Minibinder design against a Bacteroidales HTH LytTR-type domain-containing protein

Target sequence (possibly one domain of the protein): MERHIIISKDAELVRIPQSSLVYVSAEGNYSYIVTRDGKKHLVTFQLGQIEDAINRQIDNEELLFLRIGRSLIINTEYIYLIDTSKQLLILSDFHGFQQELTASKEALTKLKAIIESTKND

Starting binder, 67 residues: RRLPLPALQRRYQRVLEAYSRASGTSVAALRARDERFDPRLEDDDDGALYRYVYRLFRSVLERLAAQ

Folding the sequences together gives this model.
Amino acid sequence: MERHIIISKDAELVRIPQSSLVYVSAEGNYSYIVTRDGKKHLVTFQLGQIEDAINRQIDNEELLFLRIGRSLIINTEYIYLIDTSKQLLILSDFHGFQQELTASKEALTKLKAIIESTKND
Amino acid sequence: RRLPLPALQRRYQRVLEAYSRASGTSVAALRARDERFDPRLEDDDDGALYRYVYRLFRSVLERLAAQ
Repeated sequence: MERHIIISKDAELVRIPQSSLVYVSAEGNYSYIVTRDGKKHLVTFQLGQIEDAINRQIDNEELLFLRIGRSLIINTEYIYLIDTSKQLLILSDFHGFQQELTASKEALTKLKAIIESTKND
Repeated sequence: RRLPLPALQRRYQRVLEAYSRASGTSVAALRARDERFDPRLEDDDDGALYRYVYRLFRSVLERLAAQ
């Protein structure tokens, strides 16, 4: 049975299968949660609140969800391409979902290095 | 799924060294930051990914303390 990530505050609860959460992007004081079906869901949680919830529920040793800069949390299982010179990150499920994202060269250089250091674990 | 402690220690060291090379910050300088690092206050691109290196370090310390 697949693990779910639960984020709850006040009257709002979000429950997402771990594998269905592709990325989260900041939107003002709120966030968009983007799921494998390509839909964006505006939620009343700040990006940091979502990151904290993930860190409480997913063991940090897995490095599954990583915060990239101030605006993104990504699911590393969906990384298809990192091009630091183009500031390009492409996430894909290889079954119809693909999302191009932009991040600084510095952030992507660090992300690429982290991914390379764990690729055989 | 939790790694065995020796594997976690190796992952931490490899990730720390990779981050050091990518950031241009020495391993020694990164380790000096660990005692004063607050991941909740980190808000720039230079430090955002370091929080995960720091959390690996914390995981190693916690598992060692439990022995």

The site on this LytTR-type target has a nonpolar patch formed by Leu63, Leu66, Ile68, Leu111 and Ile114. Around it lie the acidic Glu51, Glu61, Glu62 and Asp121 and the basic Arg67, Arg70 and Lys110. The binder lays helix 1 along the target helix spanning Thr109 to Thr118, sets helix 3 on the nonpolar patch, and brings its N-terminal loop to the target's Glu61 and Glu62.

All structures and binding effects here are computed estimates, still to be confirmed by experiment. Each round applies one or more swaps to the working design, the best binder so far, and is compared with it.

1. R14H/R55N replaces two binder arginines. Arg14 in helix 1 forms a salt bridge with target Asp121 and hydrogen-bonds to the Ser117 backbone, while Arg55 in helix 3 rests on target Asn55 and Asn60. Predicted affinity falls sharply. The variant cannot be placed reliably on the target. Losing reach and positive charge beside an acidic surface may be responsible, but the two swaps cannot be separated.

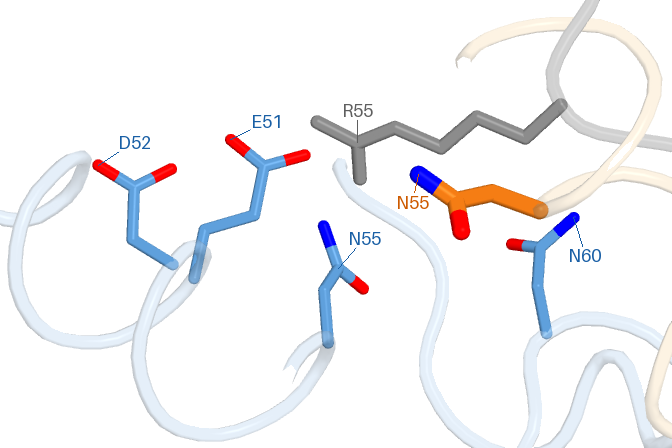
R55N overlaid on the earlier pose near target Asn55 and Asn60, with the old side chain gray, the new one orange and target residues blue. Here and below, any dashes link polar atoms that lie close in one sampled model; the text goes by what most predictions agree on, which may be fewer bonds.

2. R11N/A48L alters Arg11 in helix 1, which hydrogen-bonds to the target's Glu61 backbone and touches Thr118, and loop residue Ala48, which sits against target Gly69. The pair ranks far worse, and no dependable binding arrangement emerges. Asparagine may be too short to keep the hydrogen bond, or leucine too large for its space.

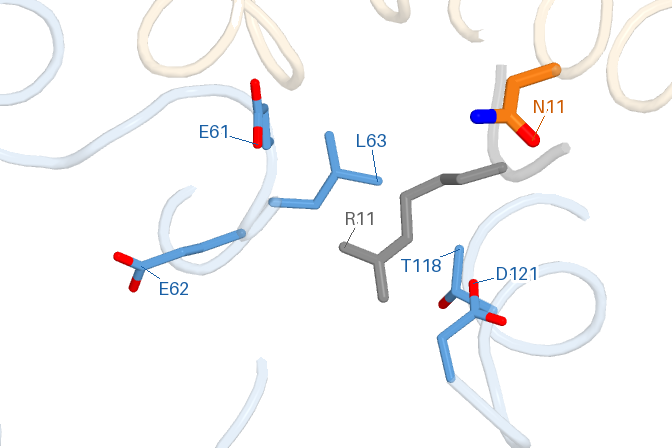
R11N overlaid on the earlier pose, with target Glu61, Glu62, Thr118 and Asp121.

3. R55V shortens the helix 3 side chain lying across target Asn55 and Asn60. The swap is expected to reduce affinity. Valine keeps only the Asn60 contact, and although binder Arg1 now leans on target Glu62, this apparently does not make up for the lost coverage.

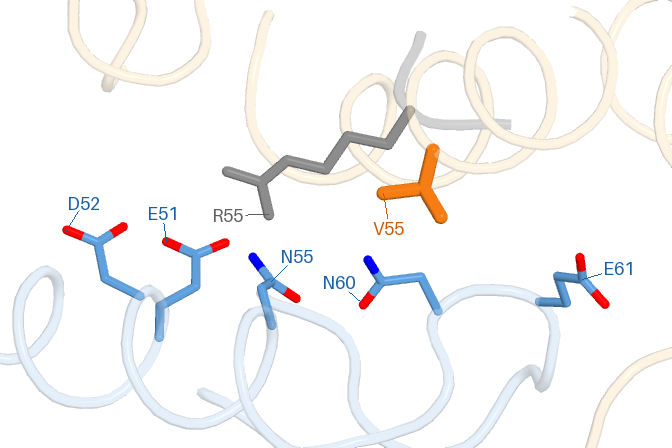
R55V beside target Asn55, Asn60 and Glu61.

4. A18K puts a long, charged side chain where helix 1 meets target Ala113. It is predicted to be strongly deleterious. The placement of the binder becomes uncertain; two facing alanines probably let the helices approach too closely to admit lysine.

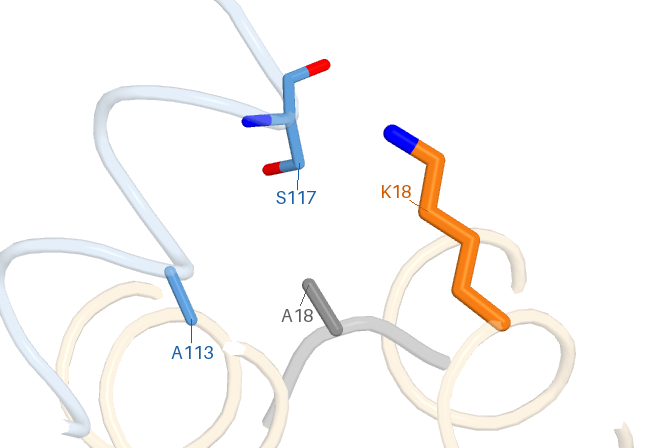
A18K overlaid on the earlier pose, with target Ala113 and Ser117.

5. V15L/L49I changes two nonpolar residues. Val15 in helix 1 grazes target Ile114, Ser117 and Thr118, and Leu49 in helix 3 nestles among target Leu66, Ile68, Lys110, Leu111 and Ile114. The variant is far inferior by the score. Leu15 meets target Ile114, while Ile49 gains Ala107 but loses Leu66 and Ile114, and binder Arg11 leaves target Thr118. Since both swaps preserve hydrophobicity, shape seems to matter here.

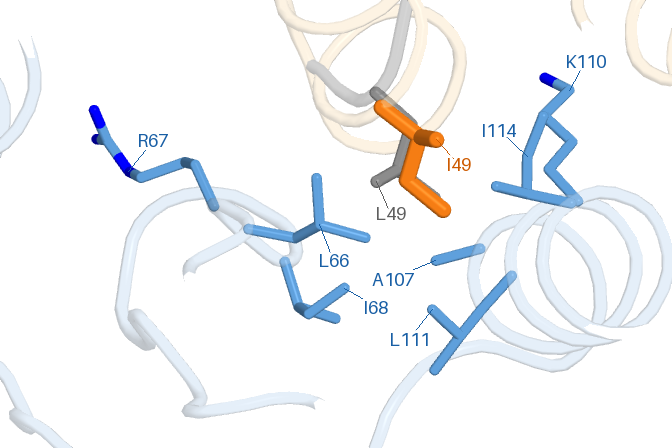
L49I among target Leu66, Ile68, Ala107, Lys110, Leu111 and Ile114.

6. L8F/R55G enlarges Leu8 in helix 1, which touches target Glu61, and removes the Arg55 side chain from target Asn55 and Asn60. Predicted affinity falls steeply, with no trustworthy complex to inspect. Glycine could destabilize helix 3, and the phenyl ring could crowd the glutamate.

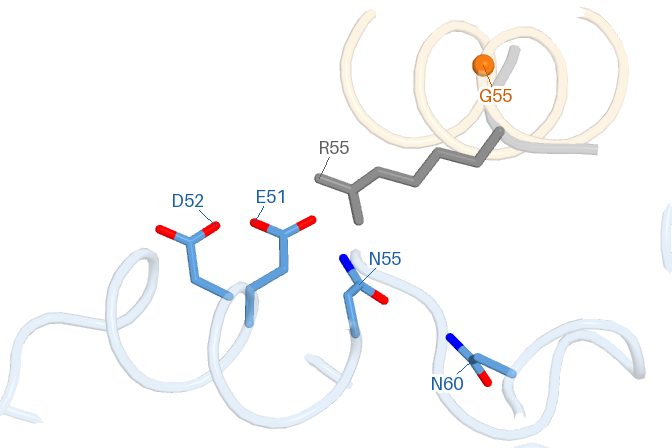
R55G with target Glu51, Asp52, Asn55 and Asn60.

7. D34N neutralizes a helix 2 aspartate that has no lasting contact with the target. The swap is predicted to be beneficial and enters the working design. Asn34 makes no lasting contact either, and binder Leu49 loses target Ile114, so the contacts do not explain the gain.

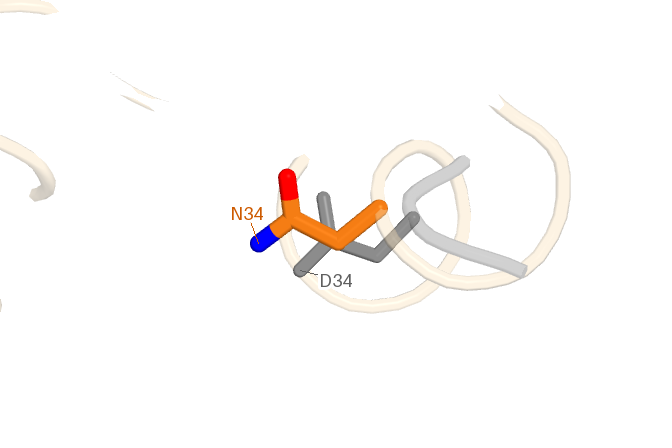
D34N, with no target residue near enough to draw.

8. R1N/S59A changes two peripheral residues: Arg1 in the N-terminal loop only brushes target Asp59 and Glu62, as Ser59 in helix 3 does target Asn60 and Glu61. Predicted affinity rises, and both swaps are kept. Neither new residue engages the target firmly, but binder Leu49 regains Ile114, and binder Arg55 adds hydrogen bonds to the target backbone at Asp59 and Glu62. The benefit may be indirect, perhaps through alanine's preference for helices.

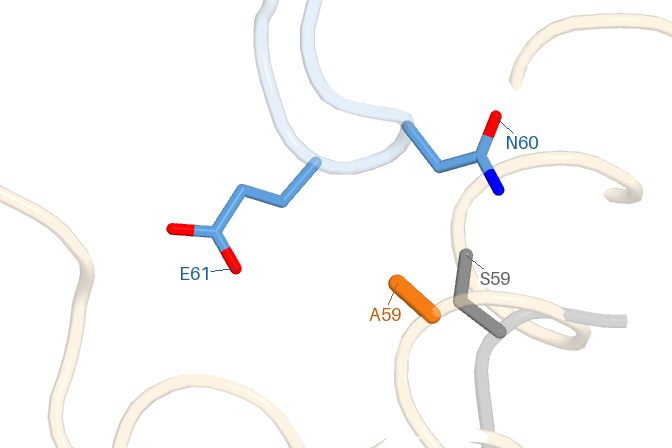
S59A beside target Asn60 and Glu61.

9. L3F/R55V replaces loop residue Leu3, whose backbone hydrogen-bonds to target Glu61, and Arg55, which now touches target Asn55, Ile58 and Asn60 and bonds to the nearby backbone. The pair ranks better and is carried forward. The binder shifts, with Phe3 lying against target Glu61, Glu62 and Asp121, and Val55 against Asn60. Binder Arg11 gains a hydrogen bond to the Glu62 backbone, and Tyr52 trades its bond to the Glu61 backbone for one to that of Arg67, though Leu49 loses target Leu66 and Tyr52 loses Ile114. R55V alone ranks worse in round 3, so the ring plausibly drives the gain, but the background has also changed.

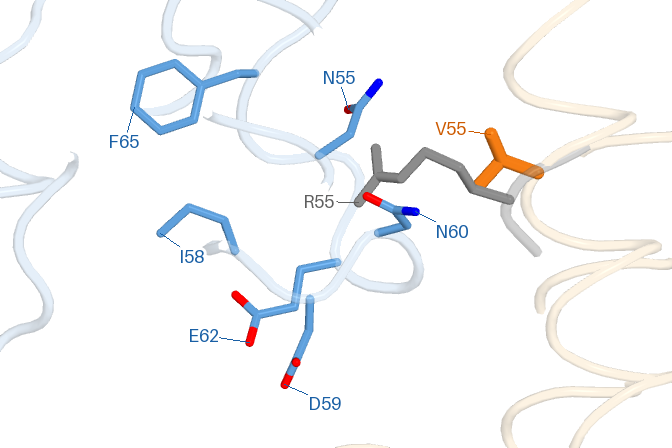
R55V with target Asn55, Ile58, Asp59, Asn60 and Glu62.

10. F3N/G47S takes the ring away from target Glu61, Glu62 and Asp121 and adds a side chain to loop residue Gly47, which skims target Gly69. This is expected to reduce affinity greatly. Asn3 hardly reaches the glutamates, Ser47 has no stable partner, and binder Arg11 loses its Glu62 bond and Thr118 contact. Binder Asp43 pairs with target Arg67 but also nears the like-charged Glu51. Lost ring packing is a likely contributor.

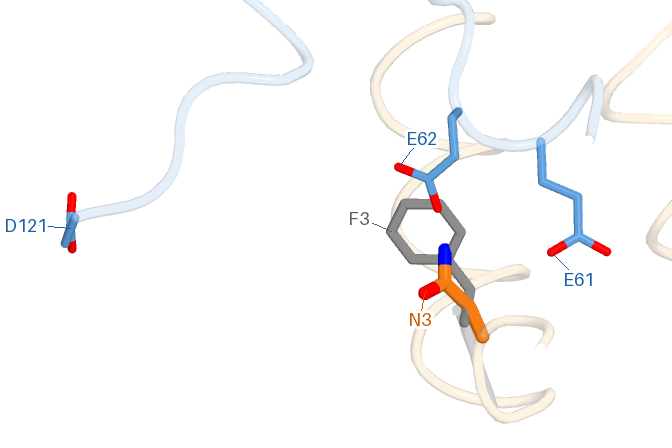
F3N with target Glu61, Glu62 and Asp121.

11. R14E/R63D reverses the charges of Arg14 in helix 1 and Arg63 in helix 3, which form salt bridges with target Asp121 and Glu61, respectively. The result ranks far worse and has no well-defined position on the target. Both swaps would set acid against acid, so repulsion is the probable cause.

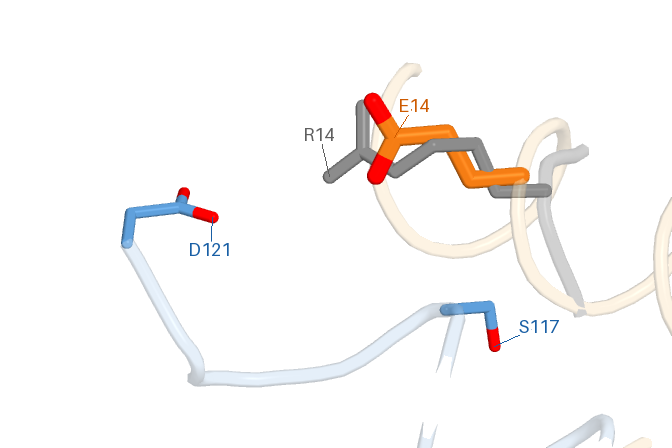
R14E with target Ser117 and Asp121.

12. A22L enlarges the helix 1 alanine tucked against target Thr109 and Lys110. A large fall in predicted affinity follows. Leu22 touches only Lys110; binder Ala18 loses Ala113 and Leu49 loses Ile68 and Leu111, although Tyr52 regains Ile114. The extra bulk appears to prop the helices apart and loosen the nonpolar core.

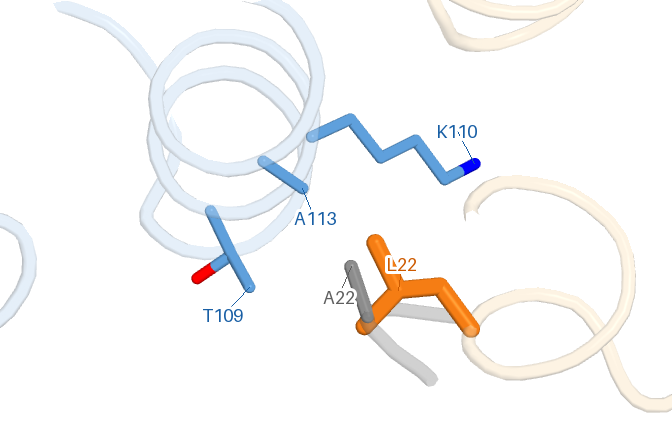
A22L against target Thr109, Lys110 and Ala113.

13. F3L/A22M restores leucine where Phe3 covers target Glu61, Glu62 and Asp121, and puts methionine where Ala22 meets target Thr109 and Lys110. The combination is predicted to be highly deleterious, and its contacts cannot be assigned with confidence. Crowding at position 22 would match round 12, though losing the ring may also count.

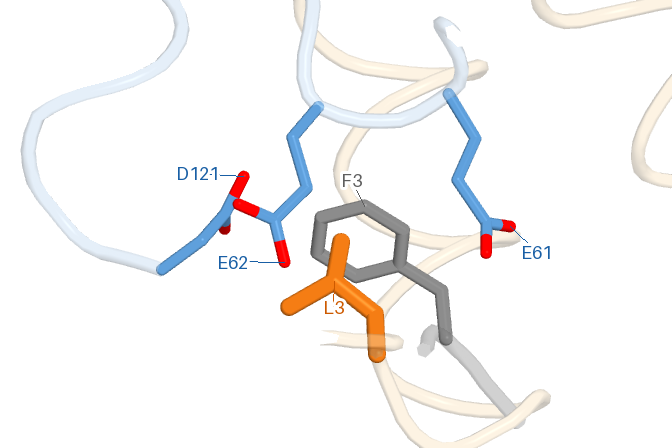
F3L near target Glu61, Glu62 and Asp121.

14. R14T/A59L swaps the arginine paired with target Asp121 and the helix 3 alanine just within reach of target Glu61. By the score, the variant is much inferior. Leu59 now contacts Glu61, but Thr14 merely grazes target Ser117. Binder Phe3 and Arg11 also stop packing against Asp121, and Val55 leaves Asn60. The added contacts around the target's Glu61 and Glu62 seem a poor exchange for those at Asp121.

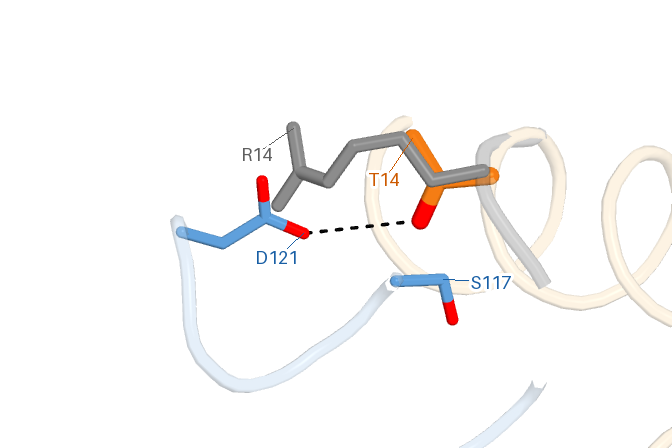
R14T with target Ser117 and Asp121.

15. A22G/R63M removes the Ala22 methyl group from target Thr109 and Lys110 and the Arg63 charge from target Glu61. Predicted affinity falls a long way, and the modelled complex is unreliable. Lost packing, a more flexible helix 1 or the missing salt bridge could each contribute.

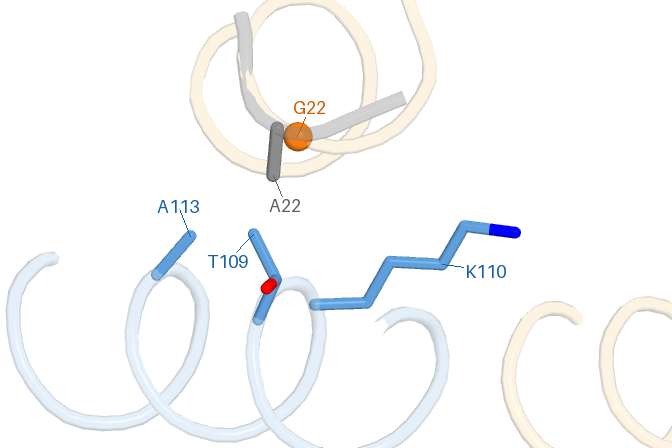
A22G beside target Thr109, Lys110 and Ala113.

16. A18S/L49S puts serine in place of Ala18, which faces target Ala113, and Leu49, which sits among target Ile68, Ala107, Lys110, Leu111 and Ile114. The pair ranks far worse. Ser18 keeps its contact and adds a hydrogen bond to the Ala113 backbone, but Ser49 retains only Lys110, and binder Ala22 loses Thr109. Vacating the nonpolar patch probably costs more than the new bond supplies.

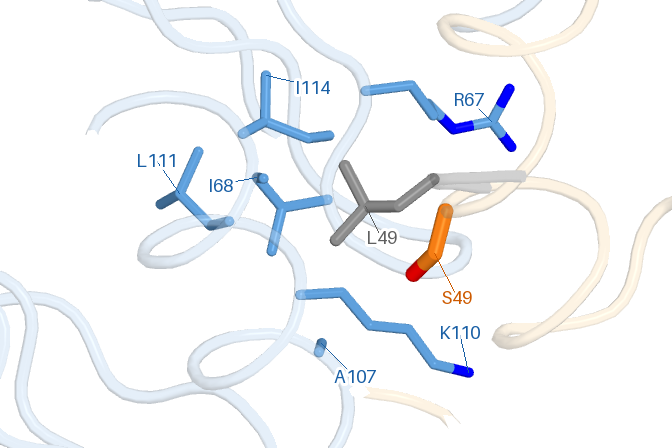
L49S among target Ile68, Ala107, Lys110, Leu111 and Ile114.

17. F3Q exchanges the ring lying on target Glu61, Glu62 and Asp121 for a flexible amide. The swap is expected to reduce affinity substantially. Gln3 makes only a glancing contact with Asp121, while binder Leu49 recovers target Leu66. As a lone swap, it suggests that the broad, flat ring is valuable here, probably because it covers the carbon portions of the acidic residues.

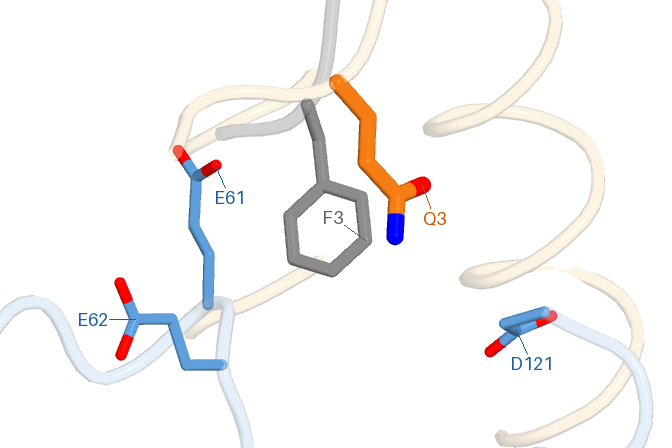
F3Q with target Glu61, Glu62 and Asp121.

18. A18W places an indole where the helix 1 alanine touches target Ala113. It is predicted to be severely deleterious, and no convincing bound arrangement results. As with lysine in round 4, lack of room is the likeliest explanation.

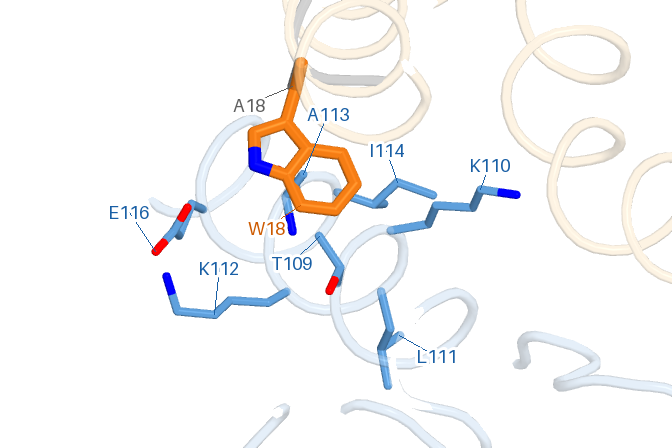
A18W overlaid on the earlier pose, with target Thr109, Lys110, Ala113, Ile114 and Glu116.

The best design overall is the working design from round 9. It carries R1N/L3F/D34N/R55V/S59A, ranks far better than the start and has a confidently predicted interface.

Final binder: NRFPLPALQRRYQRVLEAYSRASGTSVAALRARNERFDPRLEDDDDGALYRYVYVLFRAVLERLAAQ

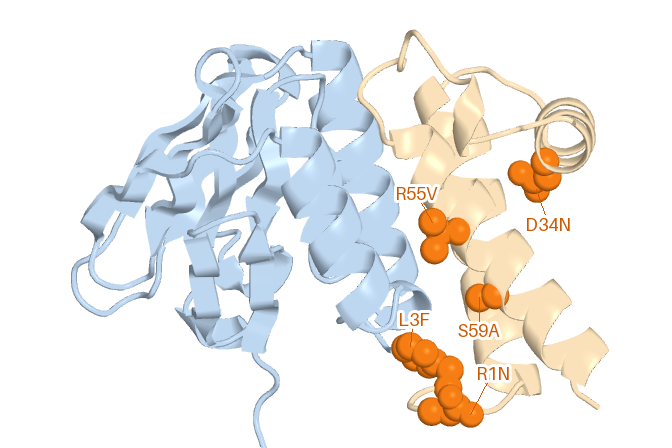
The final complex, with the target pale blue, the binder pale orange and side chains that differ from the start as orange spheres.

The predictions favor a well-fitted nonpolar center on binder helix 3. Leu49 sits among target Ile68, Ala107, Lys110, Leu111 and Ile114, with Tyr52 on Leu63, Leu66 and Arg67, and Leu56 on Glu61 and Leu63. Variants with isoleucine or serine at position 49 rank far worse, though each carries a second swap. On helix 1, the predictions favor alanine at positions 18 and 22, where the target helix comes close and every larger side chain tried alone is strongly disfavored.

At the acidic edge, the favored arrangement is a phenylalanine at binder position 3 together with long, positive side chains: Arg11 and Arg14 pair with target Asp121, and Arg63 with target Glu61. The evidence for these arginines comes from contacts and paired swaps only. Binder Arg51 and Asp44 add untested salt bridges to target Glu51 and Arg70. Position 55 depends on context, with valine accepted alongside Phe3, while Asn1, Asn34 and Ala59 are retained without a clear contact role.

For predicted affinity, the things to avoid are bulk at binder positions 18 and 22, a small or polar residue at 49, loss of the ring at 3, and removal or reversal of the positive charges facing the target's Glu61 and Asp121.